# Editing a nanobody against a BrnT family toxin

The target is a BrnT family toxin: MAKARFEWDSEKDQDNQKKHGVSFASAQFSFTDPNRVIAEDLSHSGTEKRYYCFGRVRDGILTVRFTYRGQVIRIFGAGYWRKGRQIYEQENKIHKRASRKIKDRY

The starting nanobody, numbered sequentially along its chain: EVQLVESGGGLVQPGGSLRLSCAASGFTDSSGPSGWFRQAPGQEREFVAAIQWSDGTTDYSDSAEGRFTISRDNAKNTVYLQMNSLKPEDTGVYFCARPNAESVGNITLVWGQGTQVTVSS

Predicted structure:
Amino acid sequence: MAKARFEWDSEKDQDNQKKHGVSFASAQFSFTDPNRVIAEDLSHSGTEKRYYCFGRVRDGILTVRFTYRGQVIRIFGAGYWRKGRQIYEQENKIHKRASRKIKDRY
Amino acid sequence: EVQLVESGGGLVQPGGSLRLSCAASGFTDSSGPSGWFRQAPGQEREFVAAIQWSDGTTDYSDSAEGRFTISRDNAKNTVYLQMNSLKPEDTGVYFCARPNAESVGNITLVWGQGTQVTVSS
């Protein structure tokens, strides 16, 4: 049984590091965030559907651009963008009181 | 059964060096990344460095850039973190982590148990 795996074009990865300071190796961790948000990019989905993954990587919410090819997630862009952080926070209903939980148990 | 085991932590003085190791077993997919994270007392776990198994591509946090080097040994299924010019702020438990991608809809992060790094005079 083939498990899921990640792929990318090495030149695009190098370009992304130059332009945005993010490697695709690091971007893979966005998919491991249990609160991650996956959304289709309807404006750029032609014959191959394009998606965003918004997930916490390092100290921020990373936006990862990818496609599915069977059991492969193919990454073609990544960056720390304000719009992606806003989408992540909205979908997870993150707000000032989201962190209060231990004090309320008693 | 996938497993990650860290070693190499310890007590060092500021300016010192340590080399951490993360031995992986049970992973059948050799294409994913490995990463190092750390957690200081009372803080959230933070990213330190990552390396891709397939091509050796690396990424570093701002605090690690220029002082730490992540590397791999594919024959031993081991990832290393060479930490130079250590500062008290680097004190914490260091974890290695690797994605486990059972399916495109079920990707989780596997963690080791951690190794303590203490930098103090």

Nothing here is measured: every structure and outcome is a computed prediction.

## Design 1: D55→Y + T58→S + A101→K

The binder's D55 lies near the like-charged target D13, and its CDR2 neighbour T58 grazes target Q17. In CDR3, A101 rests on target A4, and their backbones share a hydrogen bond. Does changing all three hurt predicted binding?

Yes, badly. No reliable complex emerges, and the blame cannot be assigned to one edit.

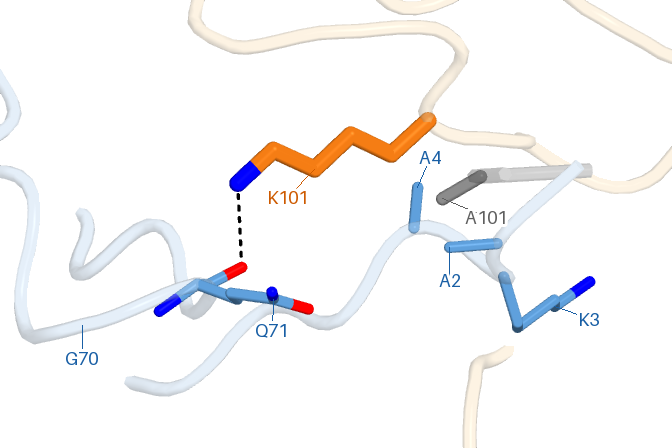
A101→K near target K3, A4 and Q71, with the old side chain gray, the new one orange and target residues blue. Throughout, dashed lines are the polar contacts of just the one model drawn; the discussion ignores those that don't recur across predictions.

## Design 2: N100→H

N100, in the binder's CDR3, only brushes target K3. Is predicted binding stronger or weaker with histidine there?

Much weaker, with no dependable placement on the target. So faint a contact does not explain the loss.

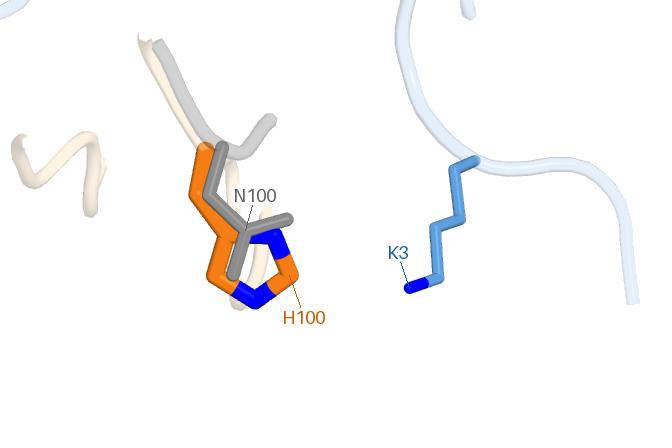
N100→H beside target K3, overlaid on the earlier pose.

## Design 3: D59→Y

The binder's D59, in CDR2, hydrogen-bonds to target S26 and forms a salt bridge with target R58. What does tyrosine do to predicted affinity?

It lowers it sharply, leaving the binding mode uncertain. Tyrosine is bulky and neutral, so it probably disrupts a polar site suited to a short acid.

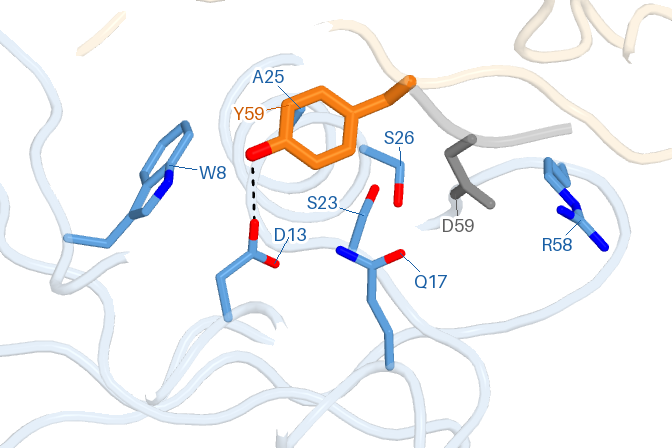
D59→Y near target S23, S26 and R58.

## Design 4: P33→A + I107→W

In the binder, P33 of CDR1 sits against target Q28 and F29, and I107 of CDR3 against target F6 and F31. Does this pair of edits hurt modelled binding?

Yes, severely, and no convincing complex forms. Either edit could be responsible. The starting nanobody remains the best design so far.

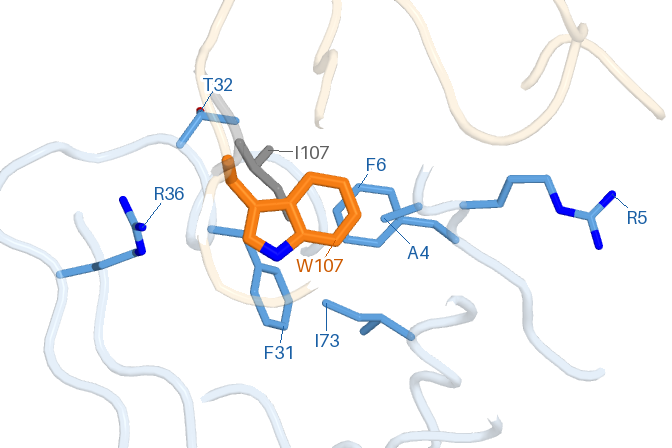
I107→W among target F6, F31 and I73.

## Design 5: P33→A

Now only the binder's proline against target Q28 and F29 changes. Should we expect stronger or weaker binding?

Stronger, by prediction, and P33→A is carried forward. A33 touches target A25, and its backbone hydrogen-bonds to target Q28. Binder S31 also reaches target R5, and binder P99 reaches target Q28. Alanine has the backbone NH that proline lacks and constrains a loop less, which may let CDR1 settle. This also points to the bulky tryptophan as the likely problem in design 4.

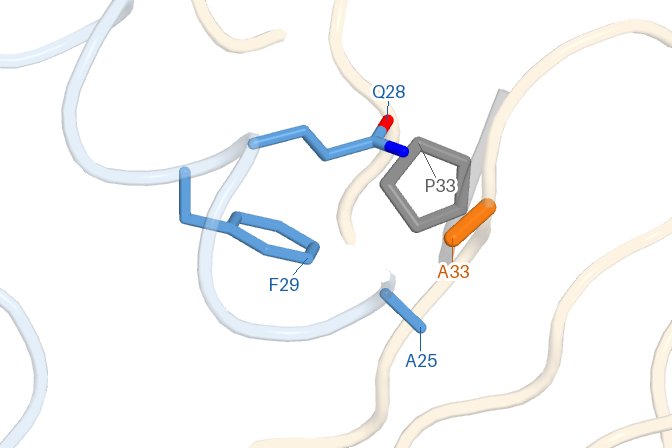
P33→A beside target A25, Q28 and F29.

## Design 6: P99→V

The binder's P99, in CDR3, lies against target Q28, F29 and T32. What happens to computed affinity with valine?

It drops steeply, and the nanobody cannot be placed with confidence. Valine is also compact and nonpolar, so the contacts offer no clear reason. The edit is dropped.

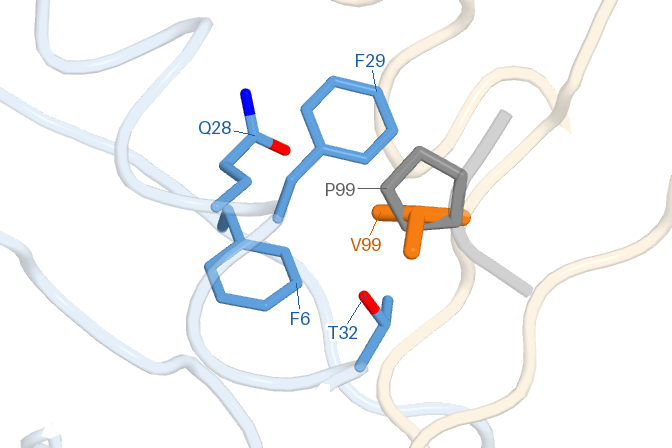
P99→V among target F6, Q28, F29 and T32.

## Design 7: P99→V + N100→H + G105→F

Three binder CDR3 residues change: P99 on target Q28, F29 and T32, N100 at the edge of target K3, and G105, which skims target R36. Does the combination hurt predicted binding?

No, it helps, and all three edits join the best design so far. V99 keeps target F29 and T32, H100 still grazes target K3, and F105 lies against target Y68. Binder A33 and A50 gain target F29, and binder Q52 hydrogen-bonds to target Q28, while the contacts of S31 with target R5 and A33 with target A25 disappear.

The new aromatic pairing may compensate for two edits that each did harm alone. But G105→F is never tested separately, so the credit belongs to the combination.

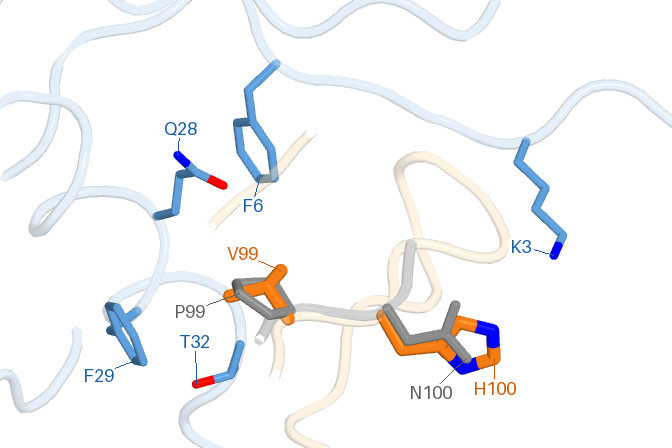
P99→V + N100→H near target K3, F29 and T32.

## Design 8: S103→T

S103, in the binder's CDR3, has only a faint touch on target A4 and Q71. With threonine, is modelled binding stronger or weaker?

Stronger, and the edit is kept. T103 itself stays peripheral, but binder V104 gains target V72, while binder A101 loses its backbone hydrogen bond to target A4. The branched side chain may work indirectly, by adjusting the loop.

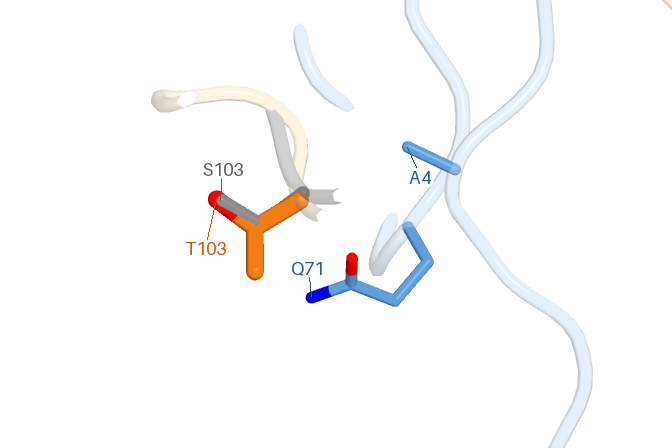
S103→T near target A4 and Q71.

## Design 9: D59→R + L109→I

Binder D59 now hydrogen-bonds to target S23 and S26 and pairs with target R58. L109, in CDR3, covers target F29 and T32. What do the two edits do to expected affinity?

They cut it heavily, leaving no trustworthy pose. A positive charge facing target R58 is a plausible cause, though the isoleucine may contribute.

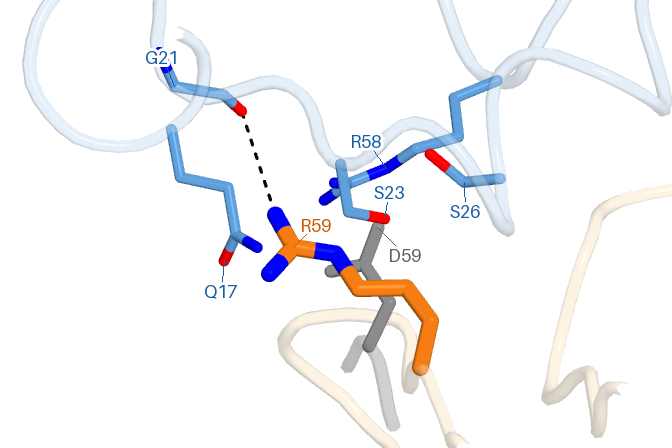
D59→R near target S23, S26 and R58.

## Design 10: T108→S

The binder's T108, in CDR3, scarcely meets target T32. Does trimming it to serine hurt predicted binding?

No, it is essentially unchanged. Serine makes the same glancing contact, suggesting that the lost methyl group matters little. Design 8 remains the best design so far.

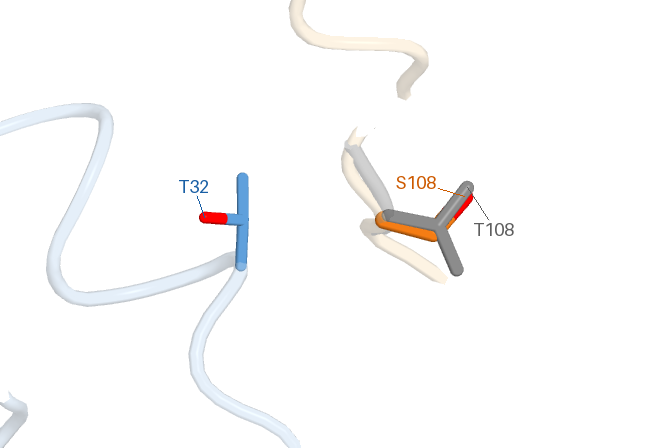
T108→S beside target T32.

## Design 11: H100→Y

H100, in the binder's CDR3, only skirts target K3. Is computed binding stronger or weaker with tyrosine?

Far weaker. Y100 hardly touches target K3 either, but contacts shift elsewhere. Binder F47, V99 and I107 gain target S26, Q28 and I73, respectively. Meanwhile binder A33 loses its hydrogen bond to target Q28, and both A33 and A50 come away from target F29. Those losses may outweigh the gains, although the local contact does not explain them.

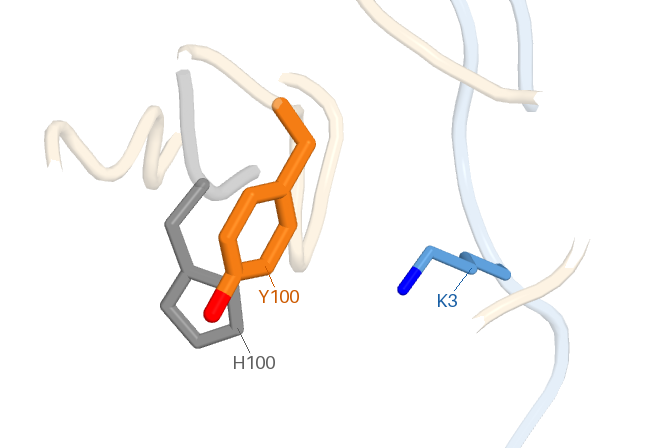
H100→Y beside target K3.

## Design 12: D59→T

Threonine replaces the binder's CDR2 aspartate, which holds target S23, S26 and R58. What does that do to predicted affinity?

It lowers it greatly, with no reliable docking. Threonine is small and can hydrogen-bond, but cannot form a salt bridge. All three replacements tried here remove the negative charge, which suggests that the charge matters.

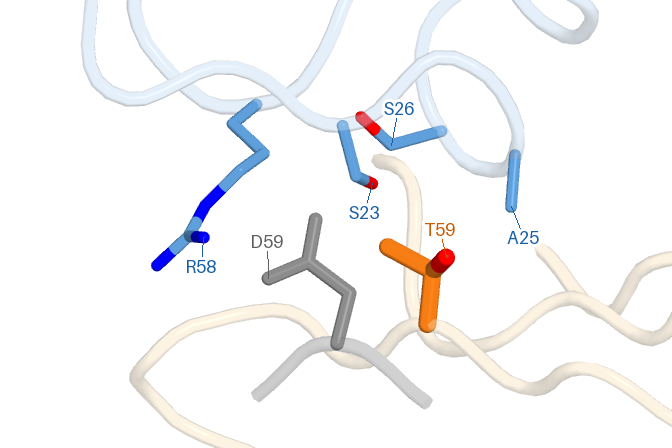
D59→T near target S23, S26 and R58.

## Design 13: A33→Y + A101→Q

Binder A33, in CDR1, bonds through its backbone to target Q28 and touches target F29, while A101, in CDR3, rests on target A4. Does enlarging both hurt modelled binding?

Yes, a great deal, and the complex becomes uncertain. Crowding at either site could be the cause.

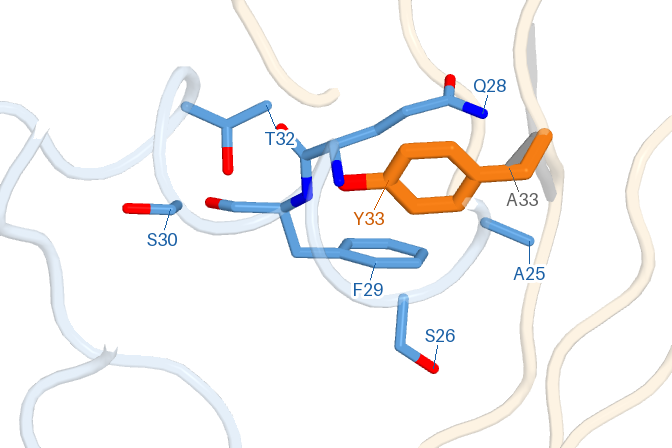
A33→Y near target A25, Q28 and F29, overlaid on the earlier pose.

## Design 14: A33→Y

This time only the binder's alanine against target Q28 and F29 changes. Is predicted binding stronger or weaker?

Much weaker, again without a credible pose, so tyrosine alone could account for design 13. Alanine also outperforms proline here, which suggests a tight space best filled by a small residue.

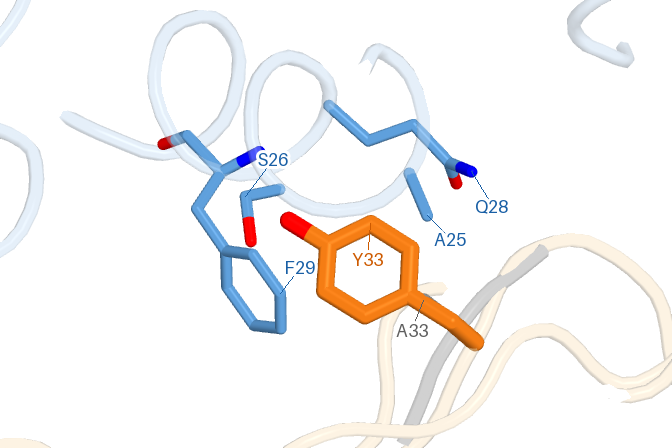
A33→Y beside target A25, S26, Q28 and F29, overlaid on the earlier pose.

## Design 15: A101→F

The binder's A101, in CDR3, contacts just target A4. What does phenylalanine do to computed affinity?

It lowers it markedly, even though F101 spreads across target A4, R5 and F6. Binder framework residue F37 loses target F29, so the ring may be levering the nanobody away from that patch. More contact at one site need not improve the whole interface.

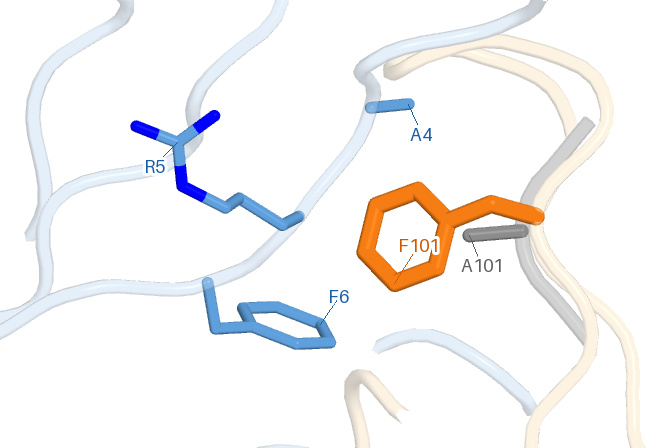
A101→F against target A4, R5 and F6.

## Design 16: V104→N + I107→L

In the binder's CDR3, V104 nestles among target Y68, Q71, V72 and I73, and I107 meets target F6 and F31. Do these edits hurt expected binding?

Yes, severely, and no clear binding mode remains. Polar asparagine probably suits this largely nonpolar patch poorly, but leucine's different shape could also matter. Design 8 still stands.

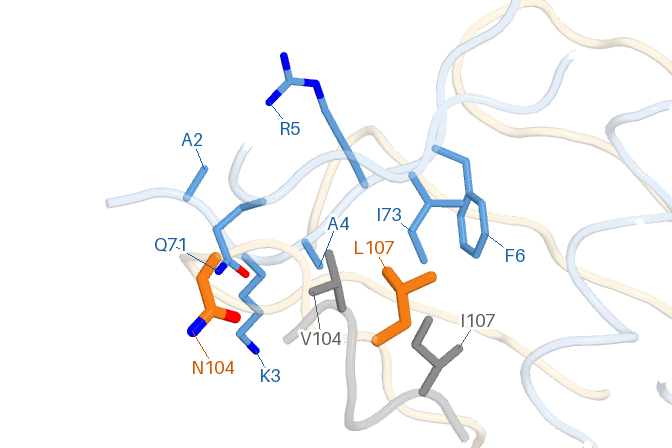
V104→N + I107→L near target F6, Q71 and I73, overlaid on the earlier pose.

## Design 17: G32→T + F105→Y

Binder G32, in CDR1, lightly brushes target Q28, and F105, in CDR3, leans on target Y68. With both changed, is predicted binding stronger or weaker?

Stronger, and both edits are kept. The new threonine meets target F6, and Y105 stays on target Y68. Binder S31 now touches target F6 and hydrogen-bonds to its backbone, while S31's own backbone bonds to target Q28. The gains cluster in CDR1, hinting at a better-seated loop, but neither edit is tested alone.

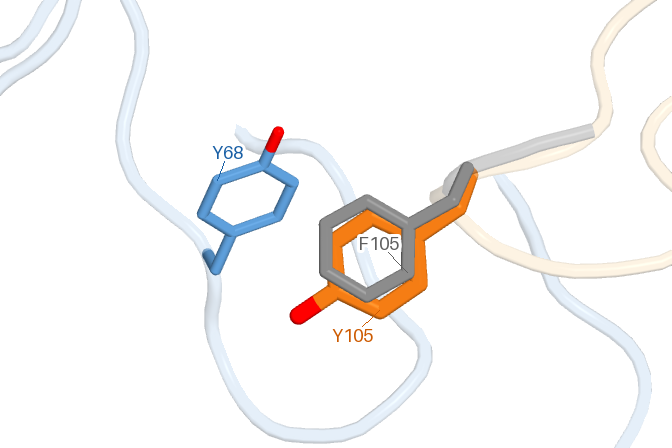
F105→Y beside target Y68.

## What the predictions favor

Design 17 is the best overall, with far stronger predicted binding than the start. It carries G32→T + P33→A + P99→V + N100→H + S103→T + G105→Y.

Its sequence: EVQLVESGGGLVQPGGSLRLSCAASGFTDSSTASGWFRQAPGQEREFVAAIQWSDGTTDYSDSAEGRFTISRDNAKNTVYLQMNSLKPEDTGVYFCARVHAETVYNITLVWGQGTQVTVSS

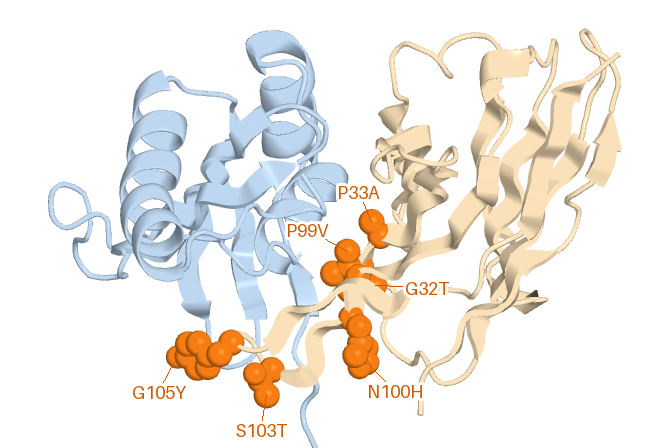
The final complex, with the target pale blue, the binder pale orange and side chains that differ from the start as orange spheres.

The predictions favor nonpolar cover for target F29, supplied by binder A33, F37, A50, V99 and L109. Binder V104 and I107 extend that cover toward target F6, F31, Y68 and I73, and the best designs put an aromatic ring at binder position 105 against target Y68. Polar contacts complete the fit: an aspartate at binder position 59 for target S26 and R58, and CDR1 hydrogen bonds to target F6 and Q28. Threonine is favored at binder position 103 and, alongside Y105, at 32.

In the binder, the predictions argue against removing the charge at 59, placing large rings at 33, 101 or probably 107, and using tyrosine at 100. A polar residue at 104 is also suspect. V99 and H100 are favored only together and with an aromatic residue at 105, so the three are best treated as a set.